# Fitting an antibody to a RelE/ParE family toxin

A lone histidine stands out among the aliphatic and charged side chains of a mostly helical site on the target, a RelE/ParE family toxin from a type II toxin-antitoxin system.

Target: MKLKVLPRAVRDLAGIHAYIGADNEAAADAVAARIKKSLVLITLRPEIGRPTPQSRIREHSVPGLPYVLPYRVRGETVEVLRVFHTSRERPSKWIG

Starting antibody Fv: VH: QITLKESGPTLVKPTQTLTLTCTFSGFEEYNYFDRDSWIRQPPGKALEWLASIYYDDRKRYNPSLKSRLTVTKDTSKNQVVLTMTNMDPVDTATYYCARIEIIEGTYWGQGTLVTVSS VL: DIQMTQSPSSLSTSVGDRVTITCRASQDVGSTLAWYQQKPGKAPKLLIYDAKKLASGVASRFSGSGSGTDFTFTISSLQPEDVATYFCQQDANSRLTFGQGTKLEIK

Here is the predicted structure of the unmutated complex.
């Protein structure tokens, strides 16, 4: 399986790194590394995410961090839609 | 699919600045954690990592060489550029660029031998 | 820095023999270790990543094992085309470090 981080998820990751890194670059790097582990995991084992009401979209919660990774499988590619902070109000759909 | 090619001078005099360019062919979309690296190998010796640059322009340098190294990229040209100042004969090596992808993939250029001598 | 110590430095053995090369990291690298093959005048070729996963297109006679600080690379049945230098590489701290290499020859 290949991994594709979609543009909104890229912006999410950059925002997380910038927000945390303003005060503590090492903490920002540690958070990024843990999200990276989860991205690798769902790419190698895309079935582990919990189903959602949207067909073909699954969610994986990043262990120990307040982030959720909604993703979908398209052919041989795992597409990561967002890196979403769990304290925020969830959208009604991950894809519009 | 992606190929990498190093280009630049093959002979440099001591104290001069080396500039090497890595050109990527077979365009693919970059993932956030993917990075491009410069690695050298002196004749008959181990590989030595020099510098890396990430999708989001973050840079990491070998601490023992950091004061001499600069890595940049130009996404419009599909290029990554290494600059190394104050070259010395001990810097004679084959210089490689490599792309390290988060999932299953490290792609290497063929390397370019740079000789540093008077 | 994380130092990678490889053993043996050279090895001479016969076609069909089992080959074992070890790599030790000075610090815990988890599973973030790769094995490469390099032939003279060529760029390194990735064989094993994540300590034990076979890279695409690589023959199944190559394998890796280990985690943390101690890692093993194995060729189950040496072939003539396997004459090369083999080395490990860690990437646990974004500062790539490489083993010194093991030169593999056929008797």
């Amino acid at each position: 399986m290949k991994l594709k981080v979609l543009p909104r998820a890229v912006r999410d990751l950059a925002g997380i790194h910038a927000y945390i890194g303003a005060d503590n670059e090492a903490a920002a790097d540690a958070v990024a590394a843990r999200i990276k582990k989860s991205l690798v995991l769902i790419t190698l084992r895309p079935e582990i995410g919990r189903p959602t009401p949207q067909s073909r979209i699954r969610e994986h919660s990043v262990p120990g961090l307040p982030y959720v990774l909604p993703y979908r499988v398209r052919g041989e590619t795992v597409e990561v839609l967002r890196v979403f902070h769990t304290s925020r109000e969830r959208p009604s759909k991950w894809i519009g | 699919q992606i190929t990498l090619k190093e280009s630049g001078p093959t002979l440099v005099k001591p104290t001069q600045t080396l500039t090497l360019t890595c050109t990527f062919s077979g365009f693919e979309e970059y993932n956030y954690f993917d990075r491009d690296s410069w690695i050298r190998q002196p004749p008959g010796k181990a590989l030595e990592w020099l510098a890396s640059i990430y999708y989001d322009d973050r840079k990491r340098y070998n601490p023992s060489l950091k004061s001499r190294l600069t890595v940049t990229k130009d996404t419009s040209k599909n290029q990554v550029v290494l600059t190394m100042t104050n070259m010395d004969p001990v810097d004679t090596a084959t210089y490689y660029c490599a792309r390290i992808e988060i999932i299953e993939g490290t792609y290497w250029g063929q390397g370019t031998l740079v000789t540093v001598s008077s | 820095d994380i130092q990678m110590t490889q053993s043996p430095s050279s090895l001479s053995t016969s076609v069909g023999d089992r080959v074992t090369i070890t790599c030790r990291a000075s610090q815990d690298v988890g599973s973030t270790l790769a094995w490469y093959q390099q032939k003279p005048g060529k760029a390194p070729k990735l064989l094993i990543y994540d300590a034990k996963k076979l890279a695409s297109g690589v023959a199944s006679r190559f394998s890796g094992s280990g985690s943390g600080t101690d890692f093993t690379f194995t060729i189950s049945s040496l072939q003539p085309e396997d004459v090369a230098t083999y080395f490990c590489q860690q990437d646990a701290n974004s500062r790539l470090t490489f083993g010194q290499g093991t030169k593999l020859e056929i008797k």

Every structure and change in binding described here is predicted, not measured. Antibody residues are labelled VH or VL and numbered sequentially along each chain.

## The edges of the site

Round 1. Do VH Arg60 to Lys, VL Gly30 to Leu and VL Asn93 to Leu together improve or spoil binding?

Prediction: They improve it, and all are carried forward. VH Lys60 keeps the salt bridge to target Asp29 and adds Glu25. The leucines reach target Ala33 and Ala30 from previously idle positions, plausibly covering exposed nonpolar surface, though no mutation can be credited alone.

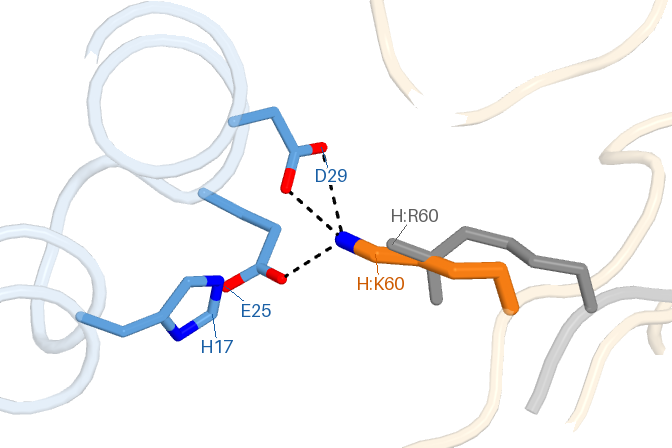
VH Arg60 to Lys beside target His17, Glu25 and Asp29, with the old side chain gray, the new orange and target residues blue. Dashes in these pictures mark polar contacts in a single prediction; the description keeps to bonds found in a majority of the models.

Round 2. Only improvements are worth funding. Does VH Tyr32 to Arg, with VL Ser31 to Arg and VL Asp50 to Asn, qualify?

Prediction: No, binding falls sharply. VH Arg32 gives up the ring's contact with target Leu13, neither new VL residue engages, and the pose shifts. Extra positive charge may suit this lysine-bearing surface poorly.

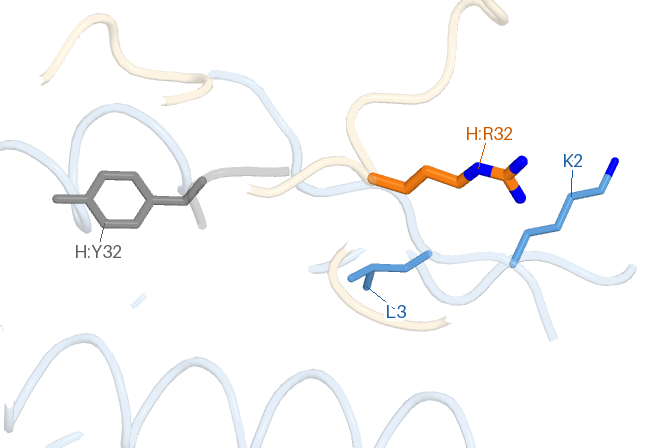
VH Tyr32 to Arg near target Lys2 and Leu3, with the old binder overlaid on the new pose.

Round 3. True or false: VL Ser31 to Ile binds less tightly than the best design so far.

Prediction: True. Serine grazes target Lys37, whereas isoleucine finds no lasting partner, and VL Leu30 loses target Ala33. A polar group probably sits better near that lysine.

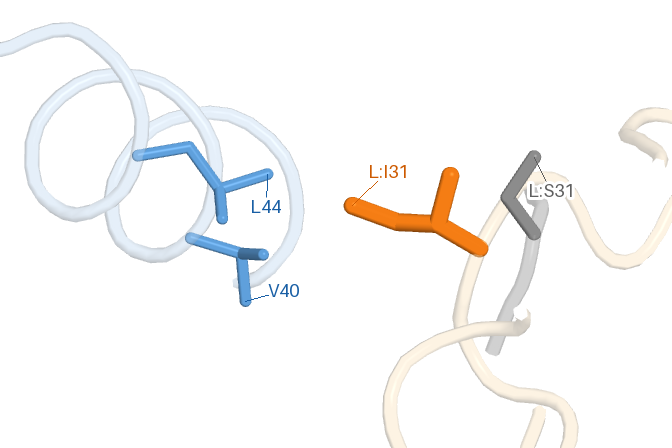
VL Ser31 to Ile with target Val40 and Leu44, overlaid in the new pose.

Round 4. VL Lys53 to Arg: keep or toss?

Prediction: Keep; binding improves. Lysine only brushes target Leu44, while arginine rests against it. The charge is unchanged, so greater reach and a broader tip likely help.

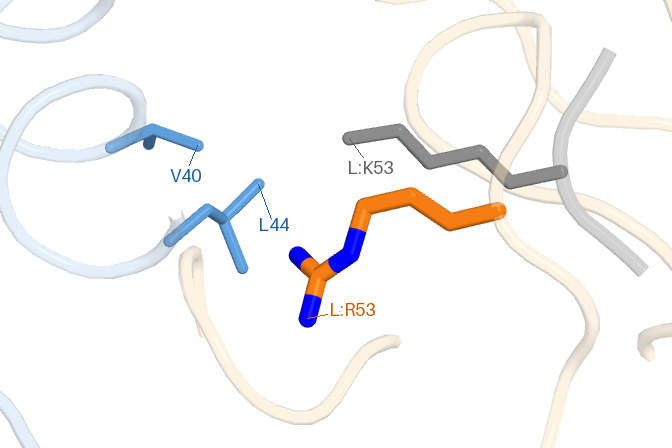
VL Lys53 to Arg beside target Val40 and Leu44.

## The VH loops around target Leu13

Round 5. Does VH Tyr32 to Lys, with VH Phe33 to Ser and VL Leu93 to Phe, at least match the best design so far?

Prediction: No, it falls far short. The variant cannot be placed reliably, so its contacts are unknown. It removes both VH rings that cover target Leu13, plausibly stripping away a hydrophobic anchor.

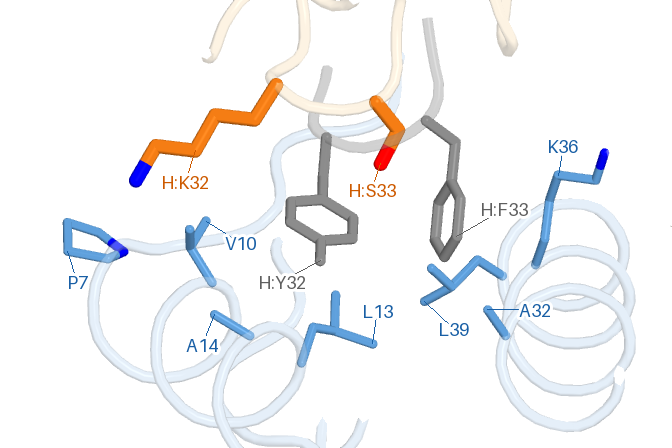
VH Phe33 to Ser and Tyr32 to Lys, laid onto the earlier pose near target Leu13, Ala32, Lys36 and Leu39.

Round 6. Do VH Tyr32 to Phe, VH Tyr54 to Phe and VH Tyr55 to Thr tend to help or harm binding?

Prediction: They harm it. VH Phe32 retains target Leu13 and adds Ala14, VH position 54 stays unengaged, and VH Thr55 loses a faint touch on target Val10. These small changes do not clearly explain the decline.

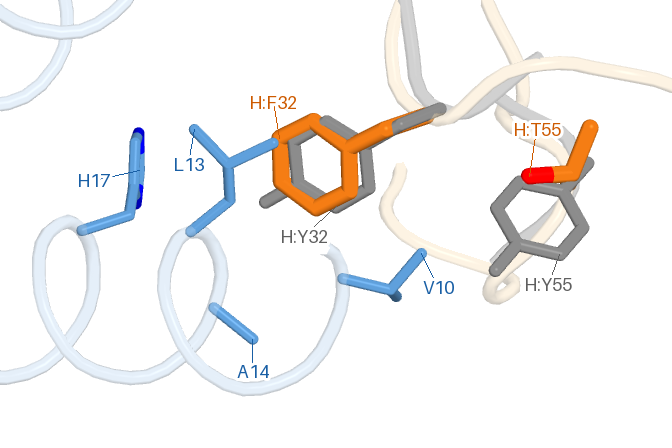
VH Tyr32 to Phe and Tyr55 to Thr near target Val10, Leu13, Ala14 and His17.

Round 7. Does VH Tyr32 to Val, with VH Phe33 to Leu and VH Lys60 to His, qualify as an improvement?

Prediction: No, binding drops steeply. In a shifted pose, VH Val32 moves from target Leu13 to Val10, and VH Leu33 lets go of target Ala32, Lys36 and Leu39. Histidine, shorter than lysine and mostly neutral, loses the salt bridges to target Glu25 and Asp29.

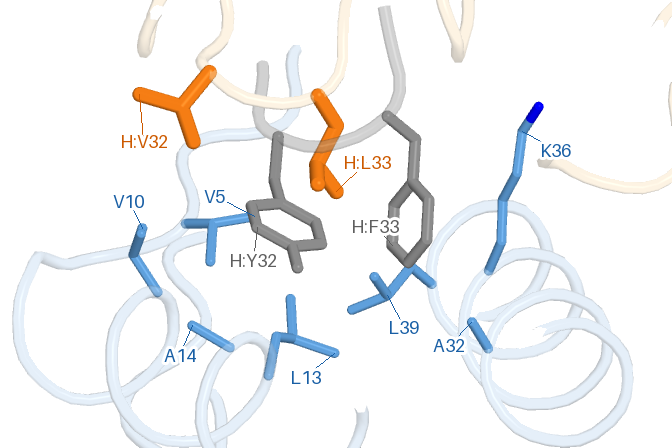
VH Phe33 to Leu and Tyr32 to Val among target Val5, Val10, Leu13 and Lys36.

Round 8. True or false: combining VH Tyr32 to Phe, VH Arg35 to Gly and VH Tyr55 to Ala weakens binding.

Prediction: True, and greatly. VH Phe32 adds target Ala14 and His17, a like charge near target Lys36 disappears, and VH Ala55 forfeits only a graze of target Val10. The contacts leave so large a loss unexplained; perhaps glycine loosens the loop.

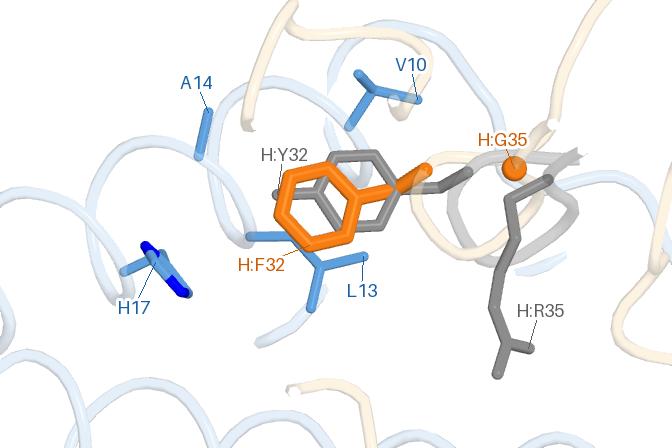
VH Tyr32 to Phe and Arg35 to Gly with target Leu13, Ala14 and His17.

Round 9. VH Tyr32 to Pro, VH Tyr55 to Thr and VH Ile103 to Gln: keep or toss?

Prediction: Toss; binding worsens. Proline still meets target Leu13, while threonine makes no stable contact. Glutamine hydrogen-bonds to the target backbone at Met1 and Leu3 but abandons Val40 and Thr43, possibly a poor trade for nonpolar burial.

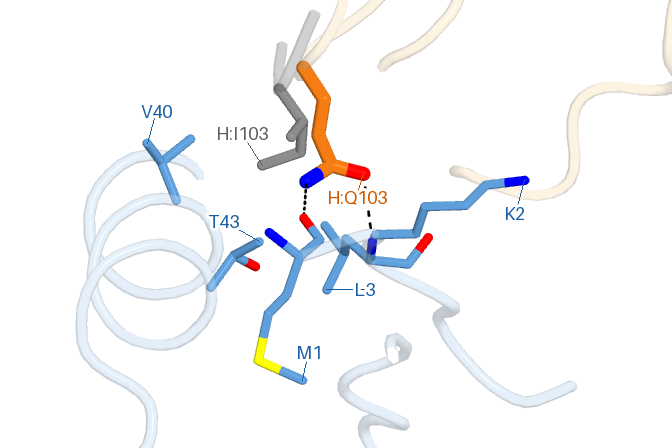
VH Ile103 to Gln with target Met1, Lys2, Leu3, Val40 and Thr43.

Round 10. The bar is the best design so far. Do VH Glu28 to Thr, VH Tyr32 to Ile and VL Leu30 to Gln clear it?

Prediction: No, they miss by a wide margin. Isoleucine preserves contact with target Leu13, but threonine loses the salt bridge to target Lys2. Glutamine leaves target Ala33 and Arg34 and merely skims Lys37. Either loss could contribute.

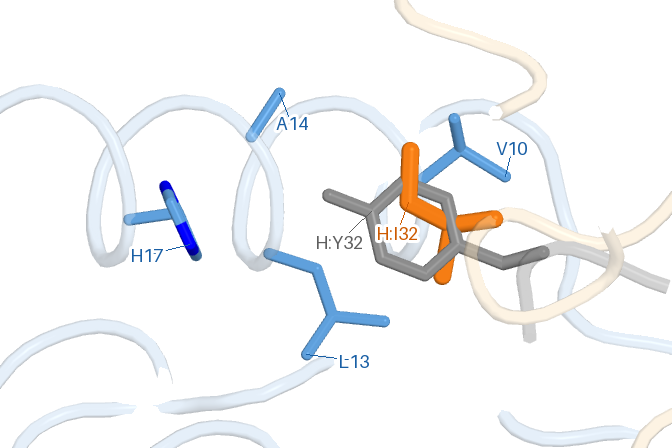
VH Tyr32 to Ile near target Val10, Leu13, Ala14 and His17.

## The helix bearing target Lys36 and Lys37

Round 11. Do VH Ile102 to Arg, VL Leu30 to Ile and VL Arg53 to Lys improve or spoil binding?

Prediction: They spoil it badly. VH Arg102 turns snug contact with target Lys36 and Val40 into a glancing one, perhaps through charge repulsion. VL Ile30 loses target Ala33 and Arg34, although VL Lys53 still reaches target Leu44.

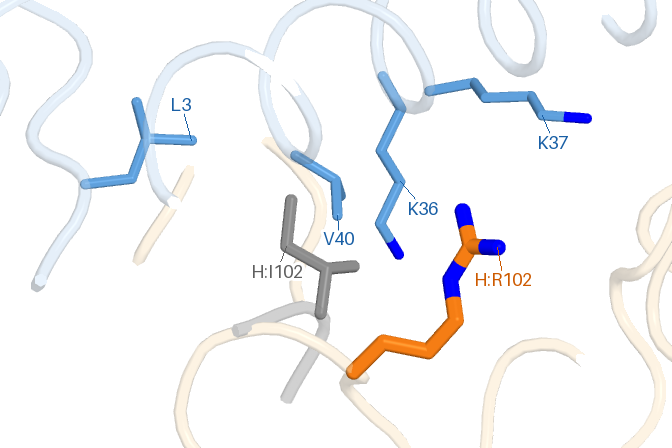
VH Ile102 to Arg near target Leu3, Lys36, Lys37 and Val40.

Round 12. With a budget only for gains, does VH Ile102 to Trp, with VL Ser31 to Asp and VL Ala92 to Tyr, qualify?

Prediction: It does; binding rises, and all are carried forward. Where isoleucine meets target Lys36 and Val40, the broad tryptophan spans Leu13, Lys36 and Leu39, with a backbone hydrogen bond to Lys36. VL Asp31 turns a faint touch on target Lys37 into a salt bridge, and VL Tyr92 newly covers target Ala33. The pose shifts, moving VH Tyr32 from target Leu13 to His17.

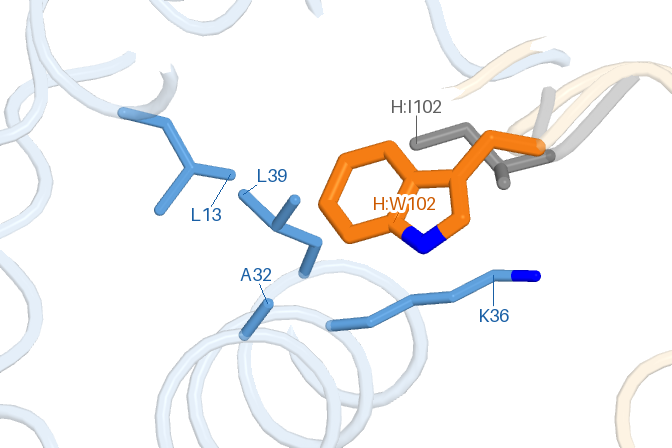
VH Ile102 to Trp among target Leu13, Ala32, Lys36 and Leu39, overlaid in the new pose.

Round 13. True or false: VH Tyr32 to Phe, VH Trp102 to Leu and VL Leu93 to Met together loosen binding.

Prediction: True, by a lot. Phenylalanine lacks the hydroxyl and loses the hydrogen bond to target His17, leucine misses target Leu13, and methionine trades target Ala30 for Ala26. The pose also moves, so blame is hard to assign.

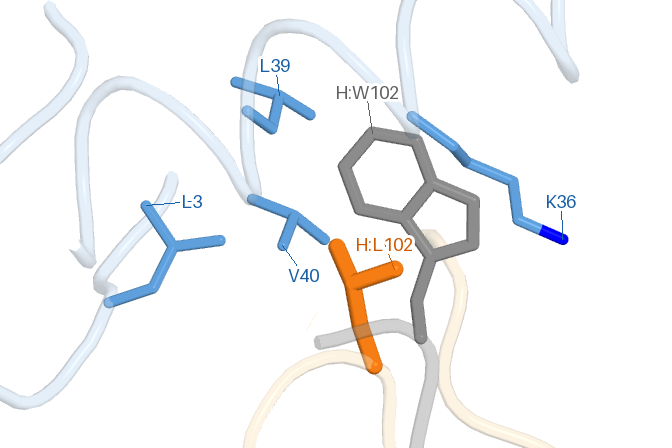
VH Trp102 to Leu near target Lys36, Leu39 and Val40, overlaid in the new pose.

Round 14. VH Trp102 to Tyr: keep or toss?

Prediction: Toss; binding is much weaker. Tyrosine keeps target Lys36 but exchanges Leu13 and Leu39 for Leu3 and Val40 as the pose shifts. Being aromatic is apparently not enough; the larger indole seems needed to span this patch.

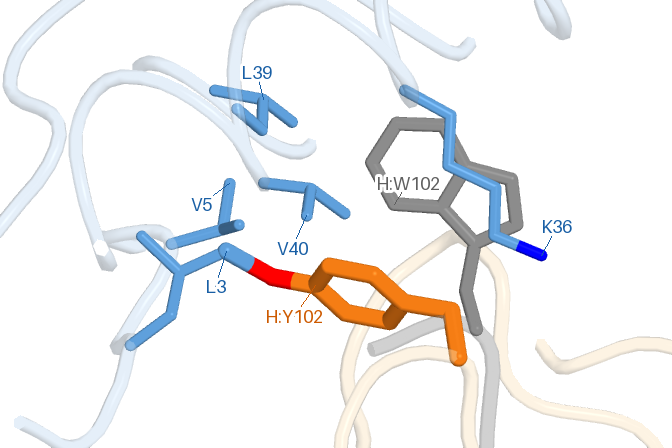
VH Trp102 to Tyr near target Leu3, Lys36, Leu39 and Val40, overlaid in the new pose.

Round 15. Is a variant with VH Phe33 to His, VL Leu30 to Asp and VL Leu93 to Thr at least as good as the best design so far?

Prediction: No, it is far weaker. Histidine loses the close fit against target Leu13, Ala14 and His17, and threonine loosens its hold on target Asp29 and leaves Ala30. Aspartate swaps target Ala33 and Arg34 for a salt bridge to Lys37, apparently too little to offset the lost nonpolar contact.

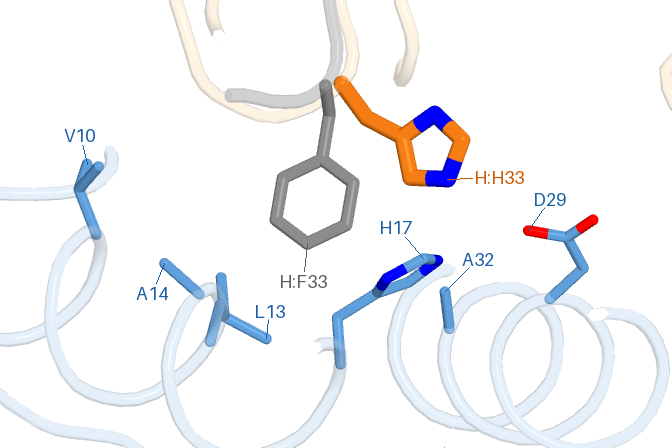
VH Phe33 to His near target Leu13, Ala14, His17, Asp29 and Ala32.

Round 16. Does VL Asp31 to Ser tend to improve or spoil binding?

Prediction: It spoils it severely. Serine loses the salt bridge to target Lys37, the pose shifts, and VH Phe33 leaves target Ala14 and His17. This isolated reversal suggests that the charge pair helps orient the whole antibody.

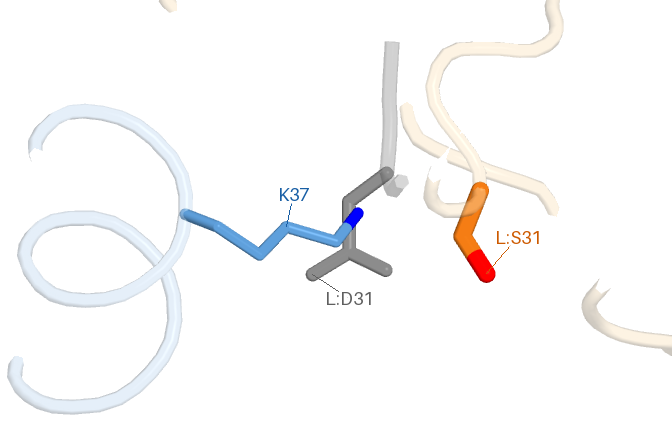
VL Asp31 to Ser beside target Lys37, overlaid in the new pose.

## The whole interface

The best design comes from round 12 and is predicted to bind far better than the start, with a confidently modelled interface. Its new residues are VH Lys60 and Trp102, and VL Leu30, Asp31, Arg53, Tyr92 and Leu93.

Final design: VH: QITLKESGPTLVKPTQTLTLTCTFSGFEEYNYFDRDSWIRQPPGKALEWLASIYYDDRKKYNPSLKSRLTVTKDTSKNQVVLTMTNMDPVDTATYYCARIEWIEGTYWGQGTLVTVSS VL: DIQMTQSPSSLSTSVGDRVTITCRASQDVLDTLAWYQQKPGKAPKLLIYDAKRLASGVASRFSGSGSGTDFTFTISSLQPEDVATYFCQQDYLSRLTFGQGTKLEIK

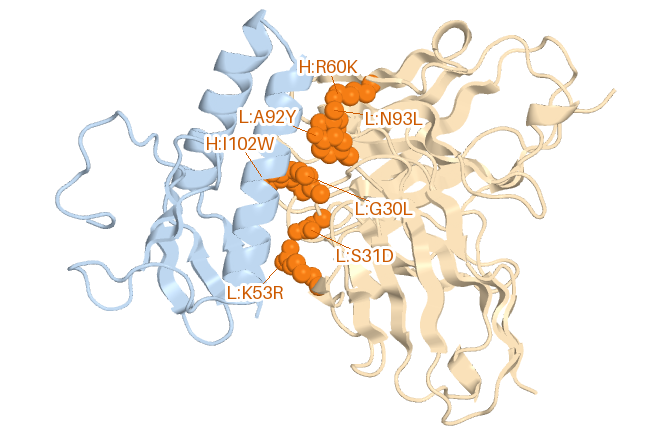
The final complex, with the target pale blue, the binder pale orange and side chains that differ from the start as orange spheres.

The predictions most clearly favor tryptophan at VH 102, against target Leu13, Lys36 and Leu39, and an acidic side chain at VL 31, facing target Lys37. Single mutations support both. Arginine at VL 53 also helps alone, although its final partner is target Val40 rather than Leu44.

Grouped mutations give softer support to aromatic rings at VH 32 and 33 around target His17, lysine at VH 60 opposite target Asp29, isoleucine at VH 103 against target Leu3, and bulky, largely nonpolar residues at VL 30, 92 and 93 over target Ala30 and Ala33.

The predictions disfavor shrinking the central rings, making the nonpolar contacts polar, and bringing more positive charge toward target Lys36 and Lys37.